The starting design is a nanobody that lays its CDR2 and CDR3 loops across a helix, several strands and a loop of its target, the ribonuclease P protein component from a Gammaproteobacteria bacterium.

Target sequence: MAFEASAIAIQKQLNQSFPLSHRLAHSYEFDAVFDNNEARISSASLLLLAKQNTRGFNRLGMIVSKKSIPGSVQRSKVKRRIRETFRKIAPEHELGWDIVVLTRPKLNAEVDLTGHLQNSFTSLAEKLR

Starting nanobody: QVQLQESGGGLVQAGGSLRLSCAASGRIDDILFMGWFRQAPGKEREFVAAILWDPFFTKYVDSVKGRFTISRDNSKNTVYLEMNSLKPEDTAVYYCGAPDIDNVKMSSPEGMAYWGQGTQVTVSS

Modelled complex:
């Protein structure tokens, strides 16, 4: 009994960090944002696009280029930074936005990616108000 | 700054197959996706298919799903359109297109900054 309750609690904790329902998973979901985005933030290293959804919470899609970031470990680090920044800057409870983050081919992994992400997500949040 | 060149068009019987190629050159590092469009006589250019360079992601107009396949050759900066089960209504000039760095609208001709010269596909009944 106690072990089952503990295992359930741990699994719930892991599932709530970035649940699958908060991810864009299918090509048609990315298509919708590409074709119908309502806000765009563009910089030398990043492109952010946002389209309103009907879910009542934000979702994140990530496109991290192998050409600009060829190492799989480095791509995983980039994806983790994007997710962390997304969680910190998530908008108000009544807003639901599908957000796509694209790394541009000129992305330099030695640059302060976290700072660039924070700036880009902050700018996006201001446009979405 | 980006040059696109289509090839592979021709005359084919209904039910036949063709493979189109689009070779990209120039400043292609900034290009996120490439697409195929077509224009029949007297009509506007319409979307056919698109593919992202990385990661792999494809989109098709409904009328070609299951018949056409878009693909790429990573080593040659070339995008292909494999066209099977061709119909007379597929007759058109086929263009490949690429967006400017800030445009990501894959299915809109207005979003393309670069076009090839086109290759004629004619499907006879």

Numbering is sequential along each chain and follows no antibody scheme. Binder L52, V104 and M106 gather around target F34, binder K59 pairs with target D35, and binder I101 rests against target R104. All structures and changes in binding here are computed, not measured.

## Design 1

Q: What follows from F to H at position 57 with K to R at position 105? Binder F57 lies against target S27, F30 and D31, and binder K105 against target D35.

A: The pair is computed to be favorable and becomes the working design. The histidine hydrogen-bonds to target D31, and the arginine to the backbone of target D35 and N37. These bonds may explain the gain, though neither swap can be credited alone.

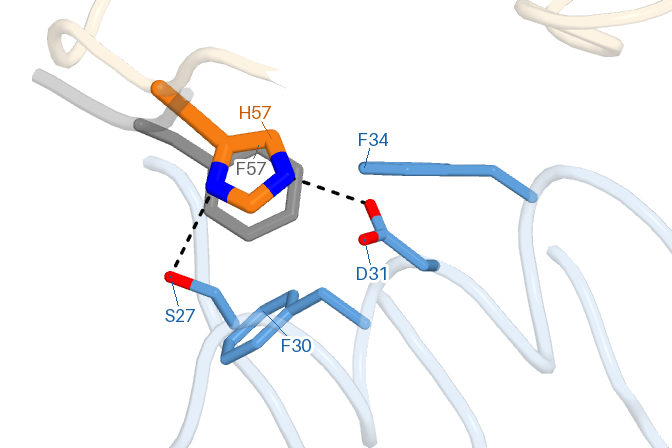
F to H at position 57, with the old side chain gray, the new one orange, and target S27, F30, D31 and F34 blue. Only one of the repeated predictions is pictured each time, with dashes for its possible hydrogen bonds; the text counts only contacts that most of the models share.

## Design 2

Q: Binder L52 rests on target F34. How does L to R at position 52 fare?

A: It is predicted to be severely damaging and is discarded. No reliable pose emerges, but a charged side chain probably suits this nonpolar patch poorly.

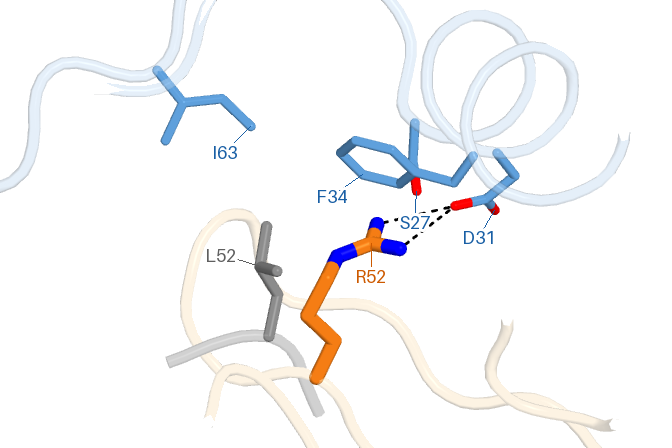
L to R at position 52, near target S27, D31, F34 and I63.

## Design 3

Q: What about V to E at position 104, R to G at position 105 and M to L at position 106? The valine touches target F34 and L49, the arginine target D35 and N37, and the methionine target F34 and D35.

A: The combination is computed to be strongly unfavorable and is dropped. The binder cannot be placed with confidence. Putting a charge against nonpolar residues or losing the arginine's bonds could each contribute.

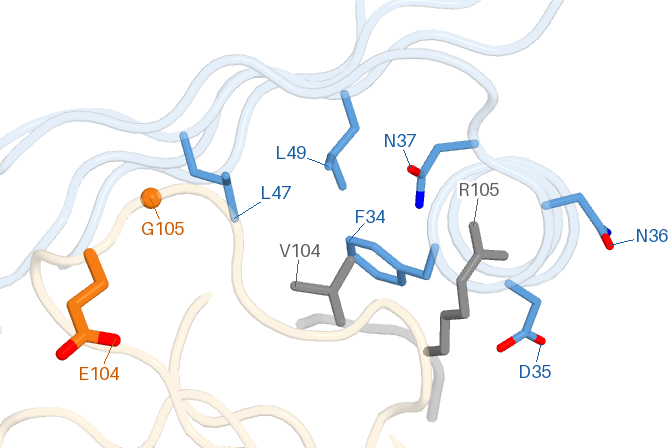
V to E at position 104 and R to G at position 105, overlaid on the earlier pose beside target F34, D35, N37 and L49.

## Design 4

Q: Binder H57 touches target S27 and bonds to D31, while binder S107 grazes target D35. What comes of H to K at position 57 with S to P at position 107?

A: Heavy damage is predicted, with no dependable pose, so the working design stands. Lysine may fit poorly in the ring's place, or proline may distort CDR3.

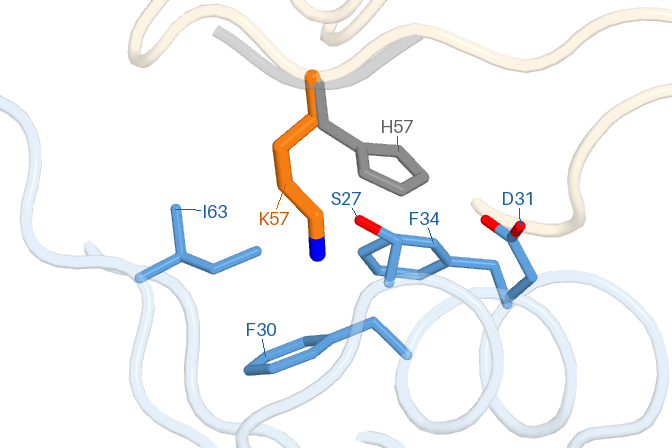
H to K at position 57, overlaid on the earlier pose beside target S27, F30 and D31.

## Design 5

Q: Binder D29 forms a salt bridge with target K67, and binder R105 bonds to the backbone of target D35 and N37. How do D to L at position 29 and R to N at position 105 fare?

A: They are predicted to be tolerated, with no real gain, and are not kept. The leucine brushes target P105 and K106, and the asparagine target F34 and D35. The contacts do not explain why losing those bonds costs so little.

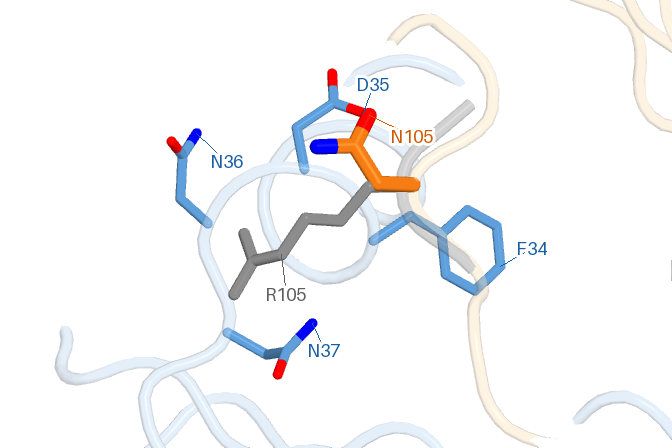
R to N at position 105, beside target F34, D35, N36 and N37.

## Design 6

Q: Binder V104 sits against target F34 and L49. What does V to M at position 104 do?

A: This swap is predicted to be advantageous and joins the working design. Methionine keeps both contacts and also reaches target L47 and L102. Its longer, flexible side chain probably covers the nonpolar face of the strands more fully.

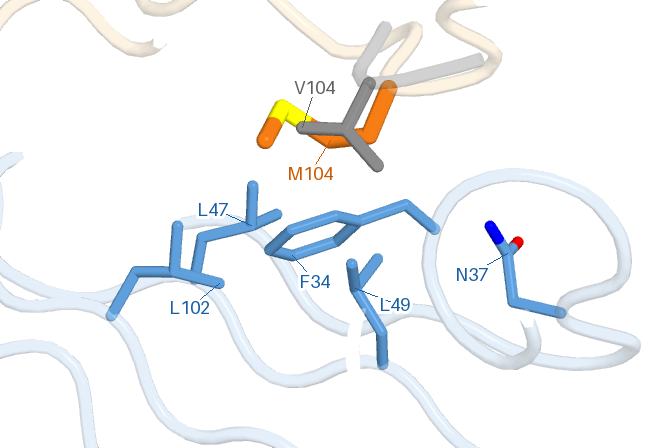
V to M at position 104, among target F34, L47, L49 and L102.

## Design 7

Q: Binder D54 hydrogen-bonds to target S65 and the backbone of target K66 and K67. What is the effect of D to Y at position 54?

A: It is computed to be unfavorable and is left out. Tyrosine leans on target S65 and K67 without those bonds. A small carboxylate seems better suited to this positively charged loop.

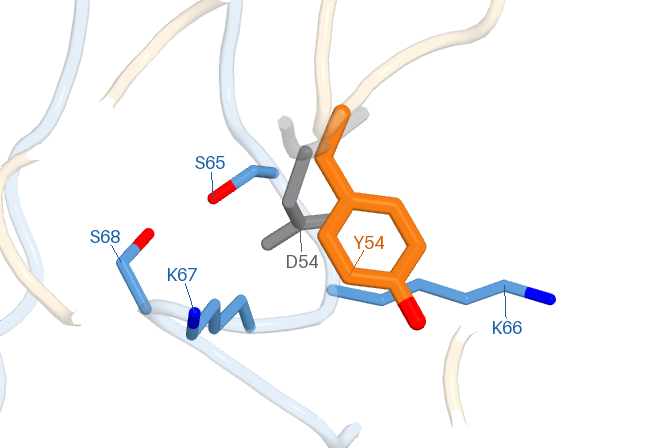
D to Y at position 54, beside target S65, K66, K67 and S68.

## Design 8

Q: Binder M106 touches target F34 and bonds through its backbone to target D35. How does M to I at position 106 turn out?

A: The swap is computed to be favorable and is carried forward. Isoleucine keeps both contacts, and its stiffer, branched shape may steady the loop. Elsewhere, binder D30 replaces binder D102 in a salt bridge with target R104, binder I101 gains target L47, and binder M104 leaves target F34, so the benefit could be indirect.

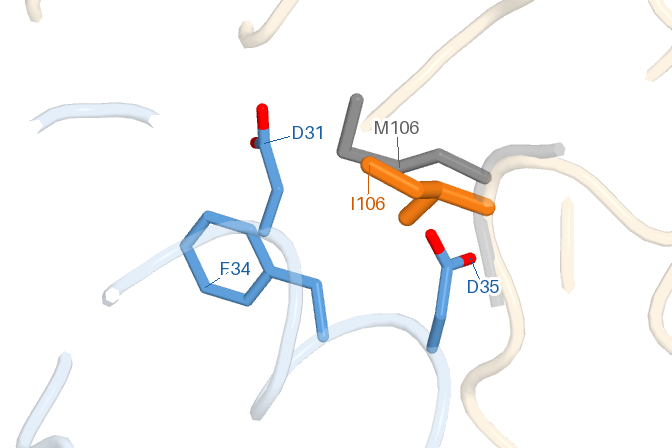
M to I at position 106, beside target D31, F34 and D35.

## Design 9

Q: What happens when D to Y at position 54 accompanies M to V at position 104? The aspartate bonds to target S65, K66 and K67, while the methionine touches target L49 and bonds through its backbone to target N37.

A: The pair is predicted to be highly damaging and is set aside. Valine preserves the methionine's contacts, whereas tyrosine again gives up the bonds to the loop, making it the likelier cause.

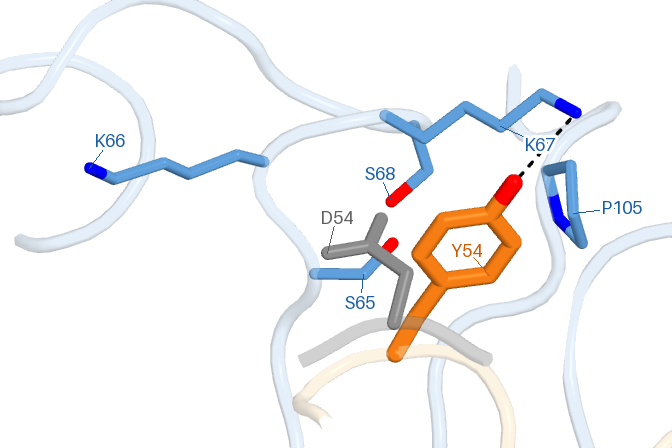
D to Y at position 54, with target S65, K66, K67, S68 and P105.

## Design 10

Q: How does M to V at position 104 fare alone, given the methionine's contacts with target L49 and N37?

A: It is computed to be neutral, and the working design keeps methionine. Valine makes the same contacts. The extra length seems to matter little now that methionine no longer reaches target L47 and L102.

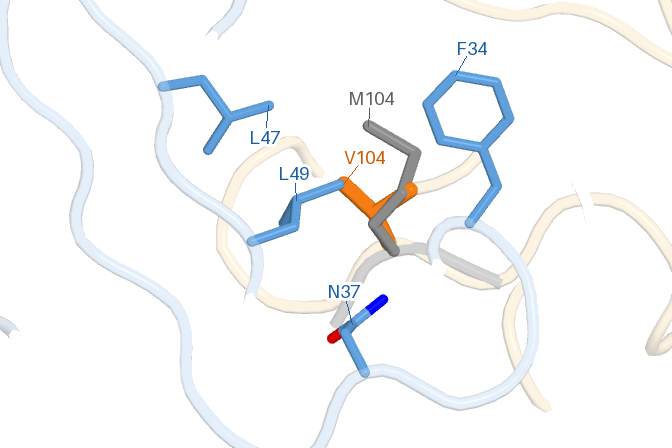
M to V at position 104, among target F34, N37, L47 and L49.

## Design 11

Q: What about D to N at position 30, P to A at position 55 and M to V at position 104? The aspartate pairs with target R104, the proline touches target I63 and K66, and the methionine meets target L49 and N37.

A: Together they are predicted to be advantageous, and all three enter the working design. Asparagine hydrogen-bonds to target R104, alanine skims target K67, and valine keeps the methionine's contacts. Binder D29 gains bonds to target R104 and K106, while binder D54 loses those to target S65 and K66. Since valine alone is neutral, the other swaps may help by letting CDR1 and CDR2 resettle.

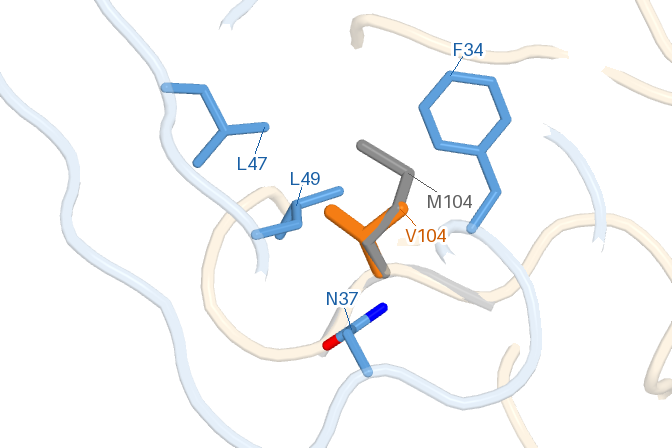
M to V at position 104, shown with target F34, N37, L47 and L49.

## Design 12

Q: Binder I101 nestles against target S42, L47 and R104. What does I to A at position 101 do?

A: It is computed to be very unfavorable, so isoleucine stays. Alanine only grazes target R104, and binder D29, N30 and W53 lose hydrogen bonds, although binder D102 gains contacts. The isoleucine's bulk probably seats the neighboring loops as well as its own.

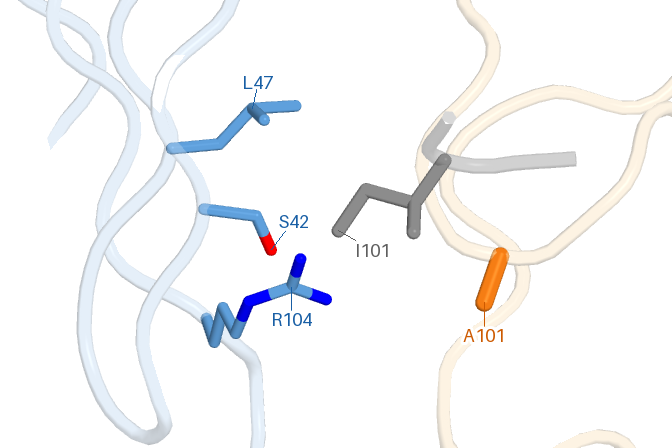
I to A at position 101, beside target S42, L47 and R104.

## Design 13

Q: Binder L32 touches target L47 and P105, while binder D100 has no lasting contact with the target. What comes of L to I at position 32 with D to I at position 100?

A: Predicted binding hardly changes, and neither swap is kept. Binder I32 lightly touches target L47, L102 and P105. Position 100 still makes no steady contact, which may be why losing its charge is tolerated.

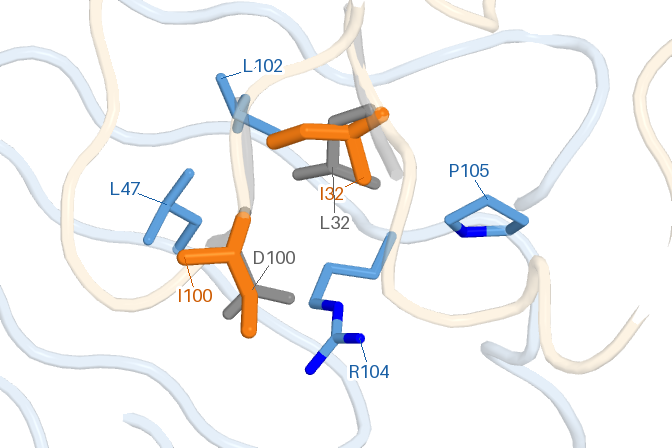
L to I at position 32 and D to I at position 100, with target L47, L102, R104 and P105.

## Design 14

Q: Binder F33 rests on target F34, and binder I101 on target S42, L47 and R104. How do F to M at position 33 and I to Y at position 101 fare?

A: They are predicted to be damaging and are dropped. Methionine still touches target F34. Tyrosine bonds to target R104 but leaves S42 and L47, suggesting that shape matters as well as bulk, though either swap could contribute.

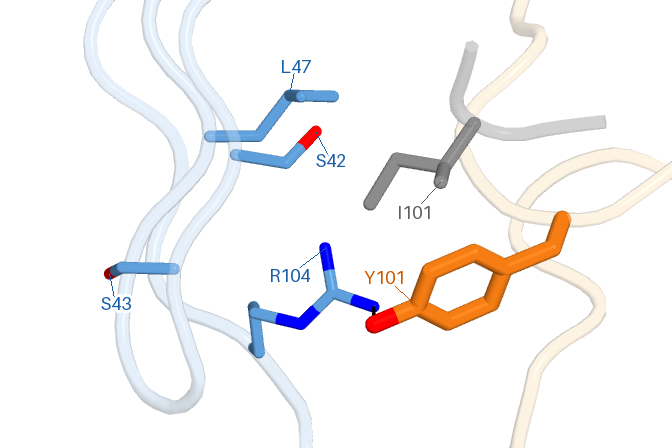
I to Y at position 101, beside target S42, S43, L47 and R104.

## Design 15

Q: Binder D29 forms a salt bridge with target K106 and bonds through its backbone to target R104. What follows from D to E at position 29?

A: The swap is computed to be neutral and is not adopted. Glutamate keeps the backbone bond but loses the salt bridge, which apparently contributes little.

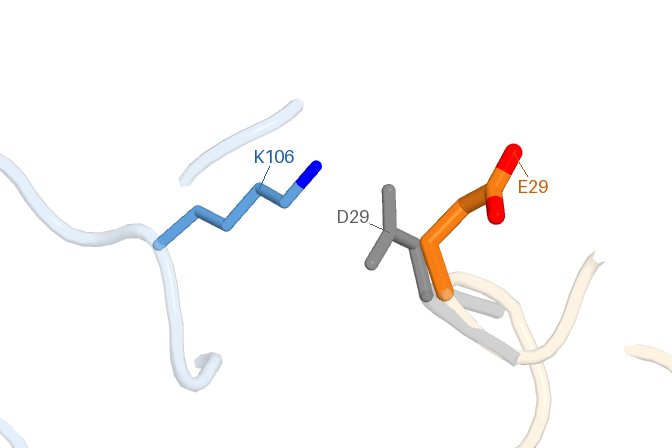
D to E at position 29, near target K106.

## Design 16

Q: Binder L32 lies against target L47 and P105. What does L to I at position 32 do by itself?

A: It is predicted to be tolerated without benefit, so leucine remains. Isoleucine makes glancing contact with target L47, L102, R104 and P105, suggesting that a snug fit here is not essential.

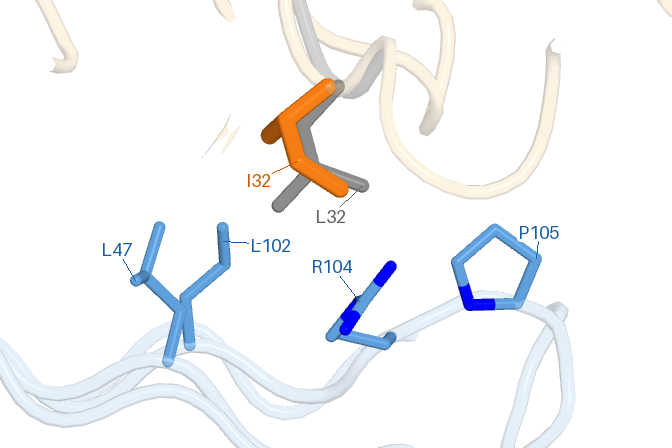
L to I at position 32, beside target L47, L102, R104 and P105.

## Design 17

Q: Binder H57 touches target S27, F30 and F34 and hydrogen-bonds to target D31. How does H to Y at position 57 turn out?

A: The change is computed to be unfavorable, and histidine stays. Tyrosine retains the bond and the contact with target F34 but loses target S27 and F30. The larger ring probably fits less well along the helix.

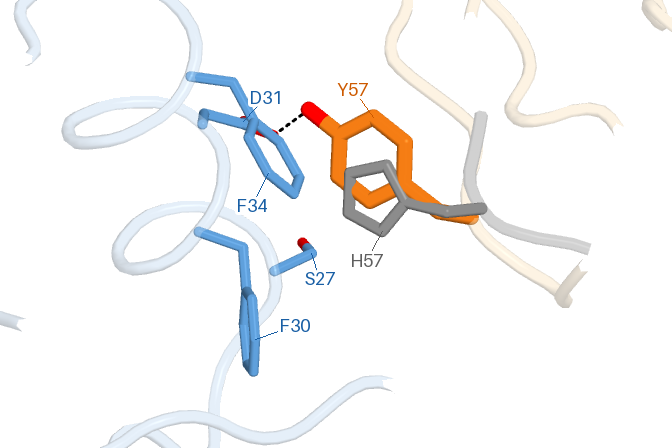
H to Y at position 57, against target S27, F30, D31 and F34.

## Design 18

Q: Binder D54 now only brushes target I63, S65 and K67, while binder I101 sits against target S42, L47 and R104. What about D to Y at position 54 with I to A at position 101?

A: The pair is predicted to be severely damaging and is discarded. Tyrosine meets target S65, K67 and P105, but alanine scarcely reaches target R104, and CDR1 loses its bonds to target R104 and K106. The alanine swap, very unfavorable alone, could account for the loss.

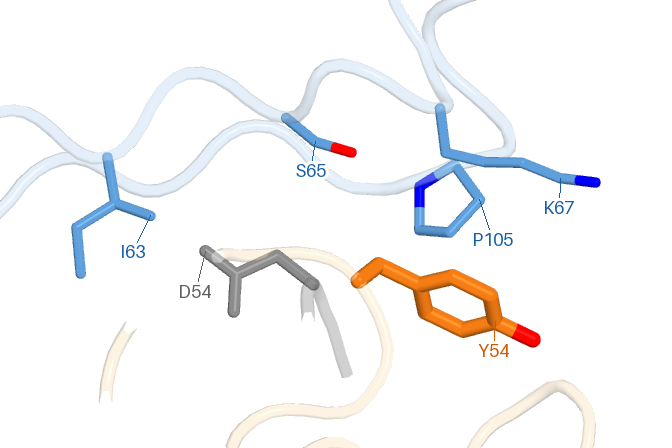
D to Y at position 54, with target I63, S65, K67 and P105.

## What the predictions favor

The best overall is design 11, whose binding is predicted to be far better than the starting nanobody's, with a confidently modelled interface. It carries D to N at position 30, P to A at position 55, F to H at position 57, K to R at position 105 and M to I at position 106.

Final nanobody: QVQLQESGGGLVQAGGSLRLSCAASGRIDNILFMGWFRQAPGKEREFVAAILWDAFHTKYVDSVKGRFTISRDNSKNTVYLEMNSLKPEDTAVYYCGAPDIDNVRISSPEGMAYWGQGTQVTVSS

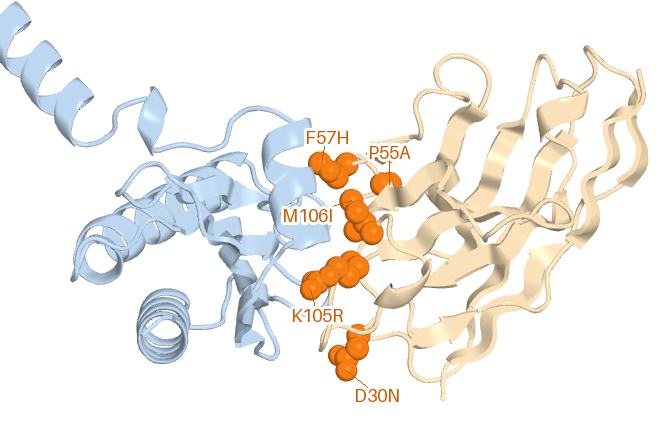
The final complex, with the target pale blue, the binder pale orange and the side chains that differ from the start as orange spheres.

Along the target's helix, the predictions favor nonpolar contact with F34 and polar partners for D31 and D35. Binder H57 supplies both kinds of contact, as does binder I106 through its side chain and backbone. Binder K59, R105 and S107 add bonds to target D35, though the arginine appears replaceable by asparagine.

Over the strands, they favor aliphatic binder side chains: isoleucine at position 101, leucine at 52, and valine or methionine at 104. At the target's loops, the best design combines binder N30, D54 and A55 with W53, which makes broad contact but is never varied. Binder positions 29, 32 and 100 appear more forgiving.

The swaps to avoid, by these predictions, are arginine at position 52, tyrosine at 54 or 57, and alanine at 101. Lysine at 57, tyrosine at 101, glutamate at 104, glycine at 105 and proline at 107 are also suspect, although each appears only alongside other swaps.